Designing a minibinder against a DUF3842 family protein

The target is a DUF3842 family protein, or possibly one domain of it.

Target sequence: MKVVIIDGQGGKMGQSVIAQLKKSLPKLPVVAIGTNSIATSAMLKAGADAGATGENPVIVASRDADLIIGPIGIVIADSLLGEITPAMAEAIGRSRAYKILIPVNRCNHYVVGCEDLTLTESIAQVIKQVENLL

Starting binder: MDDLIDRAVEMAFAAPGQPVYLRLEDGNLVELDFDPSRELSPADFLDDPFGLTEEDRARARERAAELRS

Modelled complex:
């Protein structure tokens, strides 16, 4: 199963997901792509098996991914303070991969029904969804 | 490992001049950083004393050659 994790800004959401994936599913290969090099570095440090930065890696990796994990902003053009380009959002949204999207308040959107969801609870649900897909 | 190598090479081709990192079985990272002003070649996958097996290097060279054709 080809897993891609995409994050921006400081990479903290991606870092947390990868750390937990490596703890719970240590044999699952994880590719991490940052919208900037700080996010990529954080995700590599958390244990990602490969890492790259920028628009073109997002486009290429999204084409044949089975699973894409990231903040909901990765499918919204110009989100994450512009770090998600229209091309990135399009490539992710058009991918045949199953999407696990974490509702974080990083940009101009509000996700109904998630007001009491902590990051820790979100990560636990991400891991459960990944396990169900295996 | 072959799928991770292929994916790393594909990302490196898409972003010349930007490093792509691959984690080896010993836990160490290899940096794939290609000069965008020249074609990628099998020699771009140099020996790593802590990491890539000859089989892994051969796979990376093969994928790079496929992408150039």
């Amino acid at each position: 199963m080809k897993v891609v994790i995409i994050d921006g800004q400081g990479g903290k959401m991606g870092q947390s997901v990868i750390a937990q994936l490596k703890k719970s599913l240590p044999k699952l290969p994880v590719v991490a792509i940052g919208t900037n090099s700080i996010a990529t570095s954080a995700m590599l440090k958390a244990g990602a098996d490969a890492g790259a930065t920028g628009e073109n890696p997002v486009i290429v990796a999204s084409r044949d991914a089975d699973l894409i994990i990231g903040p909901i902003g990765i499918v919204i053009a110009d989100s994450l303070l512009g770090e998600i380009t229209p091309a990135m959002a399009e490539a992710i949204g058009r991918s045949r991969a199953y999407k696990i999207l974490i509702p974080v308040n990083r940009c101009n959107h509000y996700v109904v029904g998630c007001e009491d969801l902590t990051l820790t609870e979100s990560i636990a649900q991400v891991i459960k969804q990944v396990e169900n897909l295996l | 490992m072959d799928d991770l190598i292929d994916r790393a090479v594909e990302m490196a081709f898409a972003a010349p001049g930007q490093p792509v990192y691959l984690r080896l079985e010993d836990g160490n990272l290899v940096e794939l950083d290609f000069d965008p002003s020249r074609e990628l070649s099998p020699a771009d996958f140099l020996d790593d004393p802590f990491g890539l097996t000859e089989e892994d290097r051969a796979r990376a060279r093969e994928r790079a050659a496929e992408l150039r054709s």

None of these binders has been made or tested, so every structure and binding effect here is a computed prediction.

The first step is Y21I, in the binder's first strand. The tyrosine rests against the target's L44, and its backbone hydrogen-bonds to the target's G51. The variant comes out behind in the prediction, so the starting binder remains the working design. Isoleucine keeps both contacts, but the binder's L29 loses touch with L44. The larger ring may help hold this small hydrophobic cluster together.

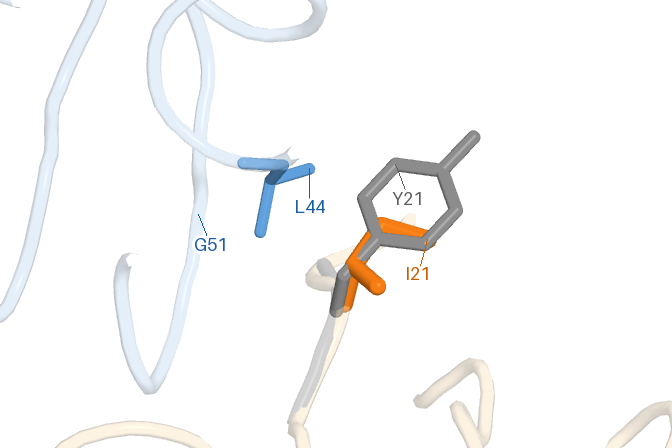
Y21I beside the target's L44 and G51, with the old side chain in gray, the new one in orange and target residues in blue. Throughout, dashed lines are the polar contacts of just the one model drawn; the description keeps to bonds found in a majority of the models.

Step two combines P19Q, R23L and L29F. P19 grazes the target's G51 and A52, and L29 leans on its L44. R23 hydrogen-bonds to the backbone of the target's L44 and A48, lies against G47 and D49, and pairs backbone to backbone with D49. Predicted affinity decreases sharply, and no reliable bound structure emerges. Leucine has no side-chain hydrogen-bond donors to replace arginine's, a plausible cost, though the three swaps cannot be separated.

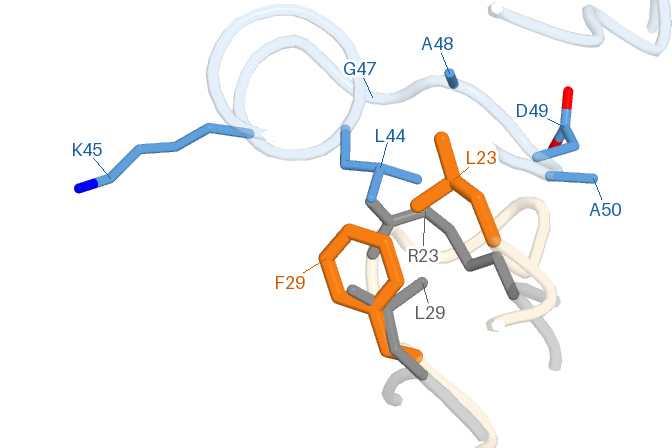
R23L and L29F overlaid on the earlier pose, near target residues L44, G47, A48 and D49.

Next come V20T, Y21L and L22N, three in a row along the first strand. Around Y21 and its contacts with the target's L44 and G51, V20 brushes G51 and A52, while L22 brushes D49 and A50. This version underperforms badly in silico, with no dependable placement on the target. Making two hydrophobic positions polar while removing the ring may unsettle the strand.

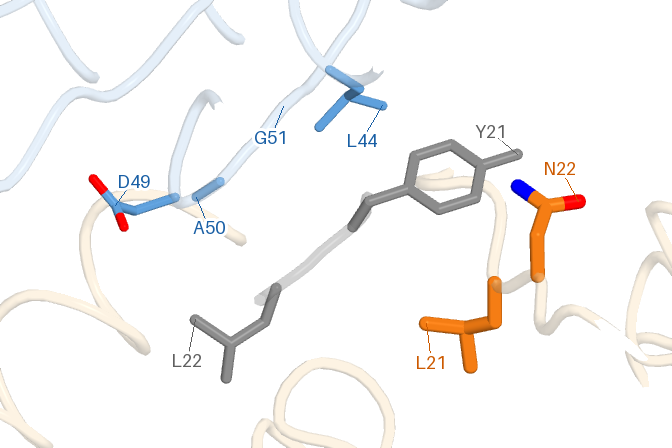
Y21L and L22N overlaid on the earlier pose, with the target's L44, D49, A50 and G51.

Step four is R63K, at a position in the binder's second helix with no lasting target contact. The prediction is essentially level, and the working design keeps arginine. Lysine makes no steady contact either, although the binder's E10 now touches the target's V60. Preserving a positive charge away from the interface seems to matter little.

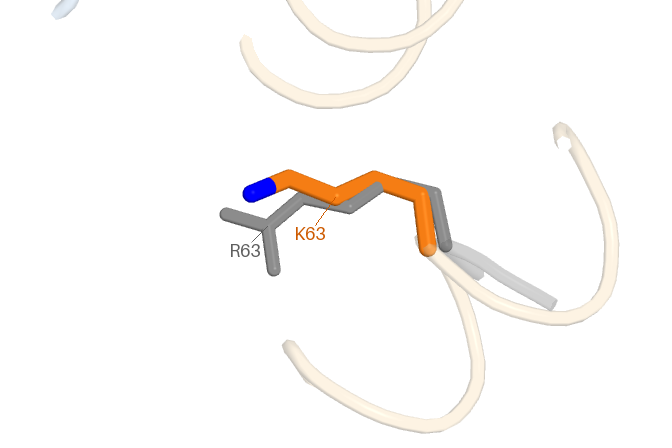
R63K, with no target residue near enough to show.

Step five brings A14L, Y21F and R23Y. A14, in the binder's first helix, sits against the target's N56 and V60 and makes a backbone hydrogen bond to N56. Y21 and R23 hold the target's L44 and the stretch from G47 to G51. The trio comes out far behind in the prediction, and its binding mode is unresolved. Leucine may crowd a spot sized for alanine, and tyrosine is unlikely to reproduce arginine's hydrogen bonds, but neither is tested alone here.

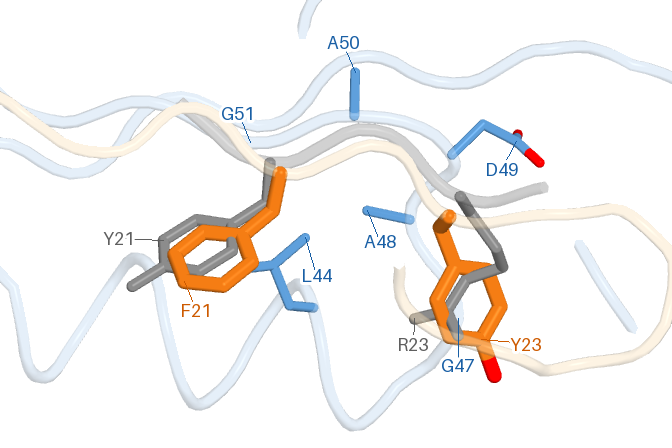
R23Y and Y21F overlaid on the earlier pose, beside the target's L44 and G47 through G51.

In step six the swaps are E10M, M11F and R23L. E10 lies near the like-charged D64 of the target, M11 nestles among its V31, I33, A52 and P57, and R23 bonds to its backbone at L44 and A48. Predicted affinity falls steeply, leaving no trustworthy complex to inspect. Any relief from removing the charge repulsion is apparently outweighed. A rigid ring may fit less well than flexible methionine, and the arginine is gone too.

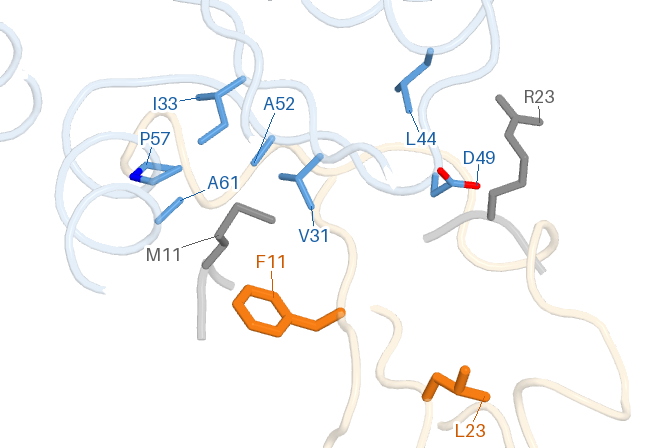
M11F and R23L overlaid on the earlier pose, with target residues including V31, I33, L44, D49 and P57.

L4F, Y21R and R23M make up step seven. L4, in the first helix, touches the target's P29 and D49, while Y21 and R23 both reach its L44. In silico the variant underperforms by a wide margin and cannot be docked with confidence. An arginine at 21 evidently does not make up for the combined changes, perhaps because it puts charge beside a hydrophobic residue while leaving the backbone bonds at 23 unfilled.

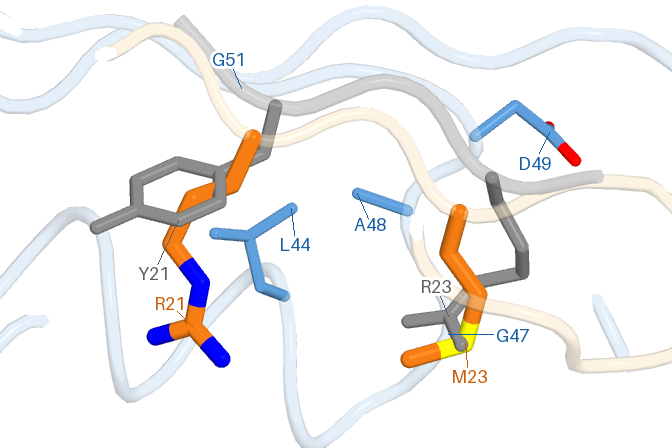
R23M and Y21R overlaid on the earlier pose, near the target's L44, G47, A48, D49 and G51.

Step eight, E39P, changes a loop residue that has no steady contact with the target. It comes out ahead in the prediction and joins the working design. The proline does not settle on the target either, so contacts do not explain the gain. Proline restricts the backbone and may steady the loop.

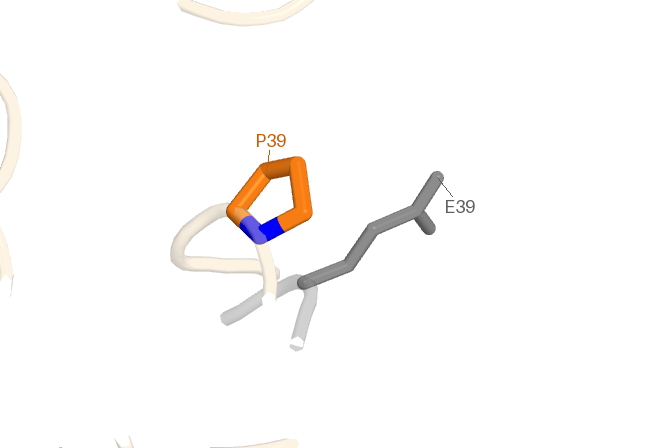
E39P, with no target residue within drawing range.

Step nine tries L4E, replacing the leucine that lies on the target's P29 and D49. Predicted affinity decreases greatly, and the bound arrangement becomes uncertain. Glutamate would trade a hydrophobic contact for a negative charge next to an aspartate, which probably accounts for the loss.

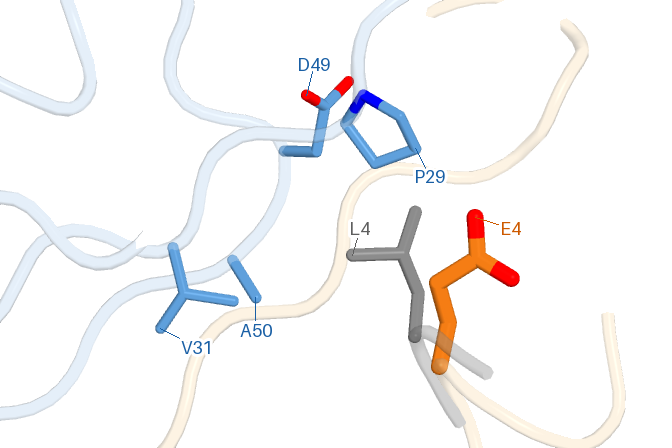
L4E among the target's P29, V31, D49 and A50.

Y21P is step ten. In the working design, the tyrosine lies against the target's L44 and G51 and shares a backbone hydrogen bond with G51. This swap lands far behind in the prediction, without a convincing pose. Proline lacks a backbone NH and fits poorly in paired strands, so it likely disrupts the pairing as well as removing the ring. Isoleucine, which kept the backbone bond, cost less.

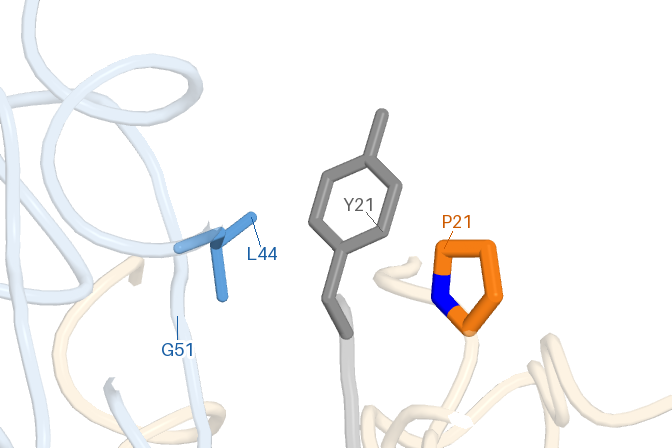
Y21P overlaid on the earlier pose, next to the target's L44 and G51.

Step eleven groups D3Y, L4F and V20T. D3 touches the target's K2, L4 touches its P29 and D49, and V20 skims G51 and A52. The group underperforms heavily in silico, and its position on the target is unclear. Two rings at the start of the helix may be too bulky, and D3Y removes a negative charge near a lysine, but the blame cannot be assigned.

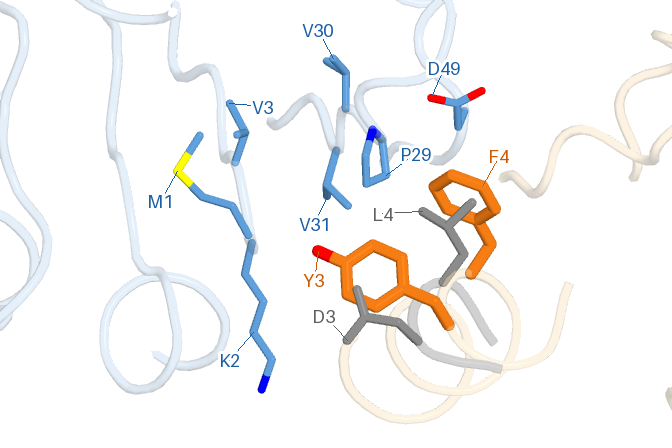
L4F and D3Y, with target residues including K2, P29, V31 and D49.

Step twelve takes V20T by itself, at the valine lightly touching the target's G51 and A52. Predicted affinity decreases, though less than with either combination containing this swap. Threonine sits against A52, while the binder's L4 slips off the target's P29. These shifts offer no clear explanation. Threonine is nearly valine's shape, so its polar hydroxyl may be the drawback.

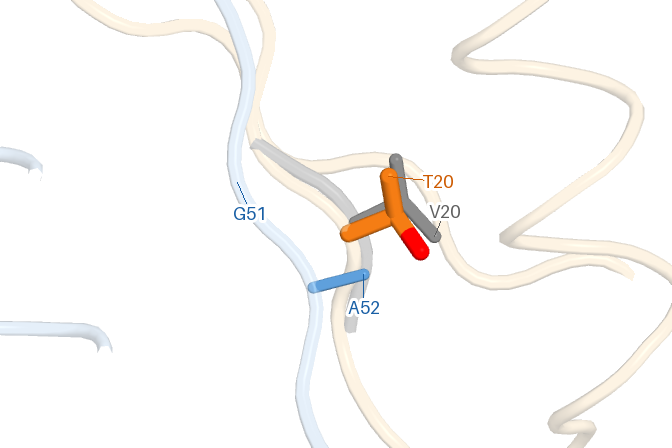
V20T beside the target's G51 and A52.

For step thirteen, the swaps are E10F, V20I and L22I. E10 is near the target's D64, and V20 and L22 make only glancing contact with its D49 to A52 stretch. The result is far behind in the prediction, with no well-defined complex. Again, removing the like charge does not rescue a combination. The ring may be a poor fit, or even modest changes of shape may disturb the strand's packing.

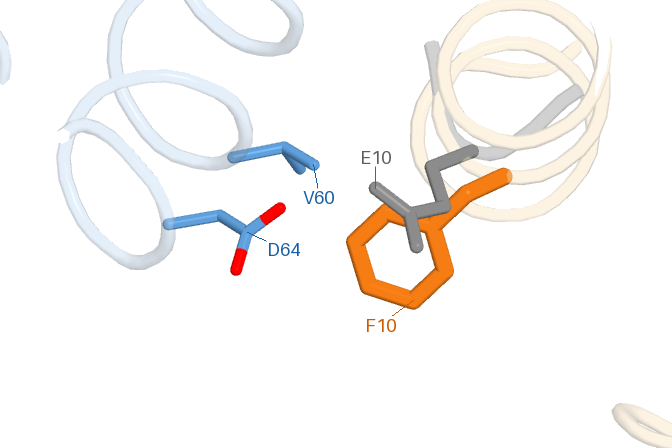
E10F near the target's V60 and D64.

Step fourteen is A64V, in the binder's second helix, where the alanine has no regular contact with the target. The variant outperforms the working design in silico, so V64 is carried forward with P39. Valine gains no steady target contact. It may fill space within the binder more fully, though the interface gives no evidence for that.

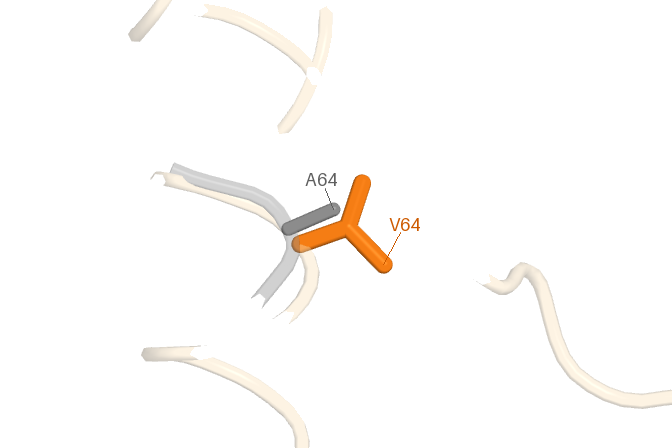
A64V, with no target residue close enough to appear.

Step fifteen makes the single swap R23K. The arginine hydrogen-bonds to the target's backbone at L44 and A48 and lies along G47 and D49. Predicted affinity drops sharply. Lysine keeps the backbone pairing and contact with D49, but exchanges the bonds to L44 and A48 for one to G47's backbone. The binder's V20 also settles against the target's A52. Positive charge alone appears insufficient: arginine's broad guanidinium group can bridge backbone oxygens in a way that lysine's single amino group seems unable to match.

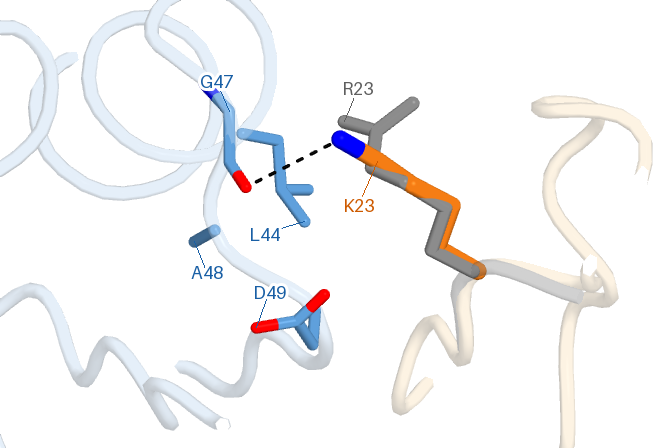
R23K with the target's L44, G47, A48 and D49.

Step sixteen joins R7M, Y21H and L22G. R7 lies across the target's K2 and V31 and hydrogen-bonds to the backbone of V3. Y21 contacts the target's L44 and G51, and L22 just reaches D49 and A50. The variant trails far behind in the prediction, and no credible pose is found. Methionine cannot supply the arginine's hydrogen bond, and glycine tends to loosen strands, so several causes are possible.

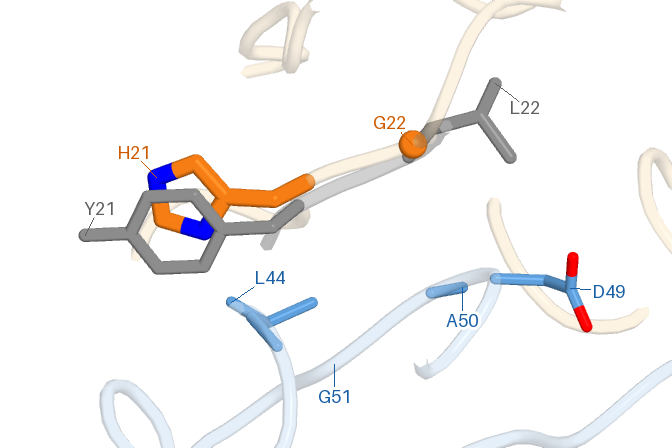
Y21H and L22G near the target's L44, D49, A50 and G51.

In step seventeen, R7Y alone replaces the arginine that touches the target's K2 and V31 and bonds to V3. It underperforms in silico. Tyrosine retains K2 and V31, adds the target's V4 and A61, and hydrogen-bonds to the backbone of A65 instead of V3. Touching more residues does not help here. The V3 bond may be worth more, or the positive charge may suit a region that includes the target's D64.

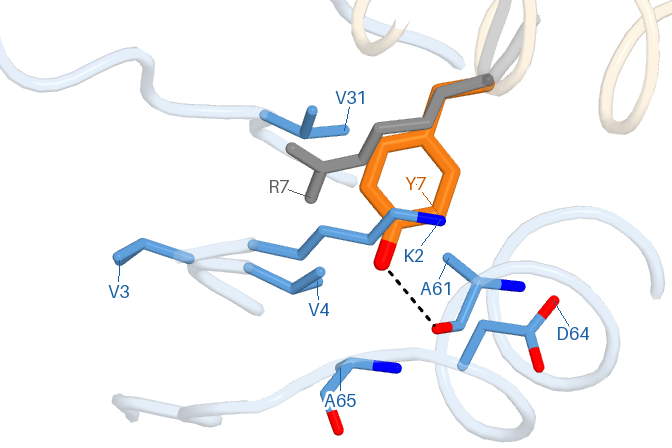
R7Y among the target's K2, V3, V4, V31, A61, D64 and A65.

Step eighteen combines L4I, E10K and R23V. L4 rests on the target's P29 and D49, E10 is close to its D64, and R23 bonds to the backbone at L44 and A48. Predicted affinity decreases substantially, and the complex is too uncertain to read. Lysine could in principle attract D64, but valine cannot make arginine's side-chain bonds. Given R23K, that loss could mask any benefit.

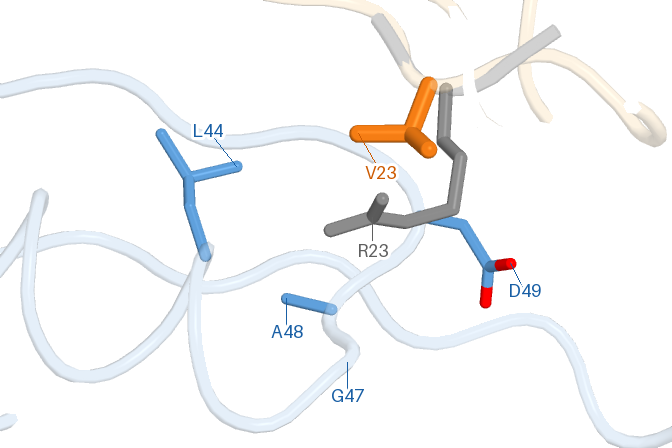
R23V beside the target's L44, G47, A48 and D49.

Step nineteen introduces A8V in the binder's first helix, along with P49R and F50Y in a loop. None of the original residues has a lasting target contact. The set comes out ahead in the prediction, and all three enter the working design. V8 just grazes the target's A50, while R49 and Y50 make no steady contact. A slightly snugger fit or a better-settled loop could be responsible, but no single swap can take the credit.

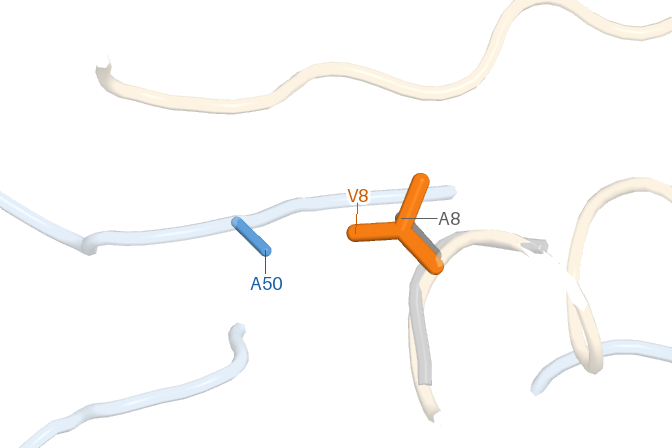
A8V next to the target's A50.

The best design overall carries A8V, E39P, P49R, F50Y and A64V. It comes out far ahead of the starting binder in the prediction, with a confidently modelled interface.

Final binder: MDDLIDRVVEMAFAAPGQPVYLRLEDGNLVELDFDPSRPLSPADFLDDRYGLTEEDRARARERVAELRS

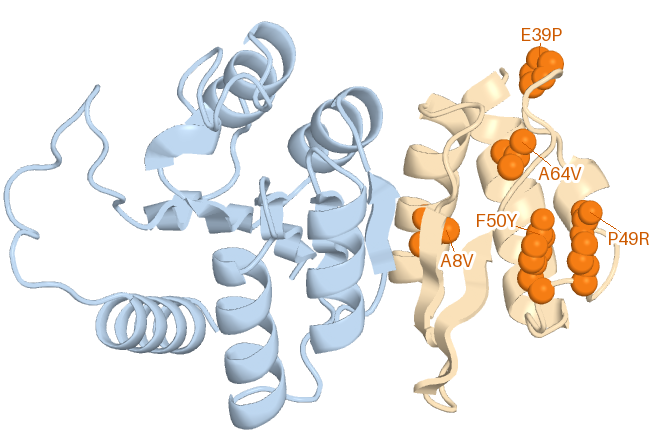
The final complex, with the target in pale blue, the binder in pale orange and side chains that differ from the start as orange spheres.

For this target, the predictions favor a binder strand that pairs with the target's backbone at D49 and G51. Along that strand they favor arginine at 23, bonding to the backbone of the target's L44 and A48, and tyrosine at 21, covering L44 together with the binder's L29. At 20, valine is preferred over polar threonine.

On the binder's first helix, the predictions favor hydrophobic leucine at 4, ending up against the target's D49 and A50, and arginine at 7, reaching the backbone of V3. The final model also has D3 in a salt bridge with the target's K2, M11 in the hydrophobic patch of V31, I33, A52 and P57, and the small A14 and A15 against N56, V60 and P57. Those four positions were never changed alone, so their preferences are less certain. The same goes for the binder's E10, which remains near the target's D64.

The predictions argue against a negative charge at 4, proline in the pairing strand, and replacing either interface arginine, even with lysine at 23. Every predicted gain came from positions with little or no target contact, which suggests keeping the contacting side chains and refining the fold that holds them.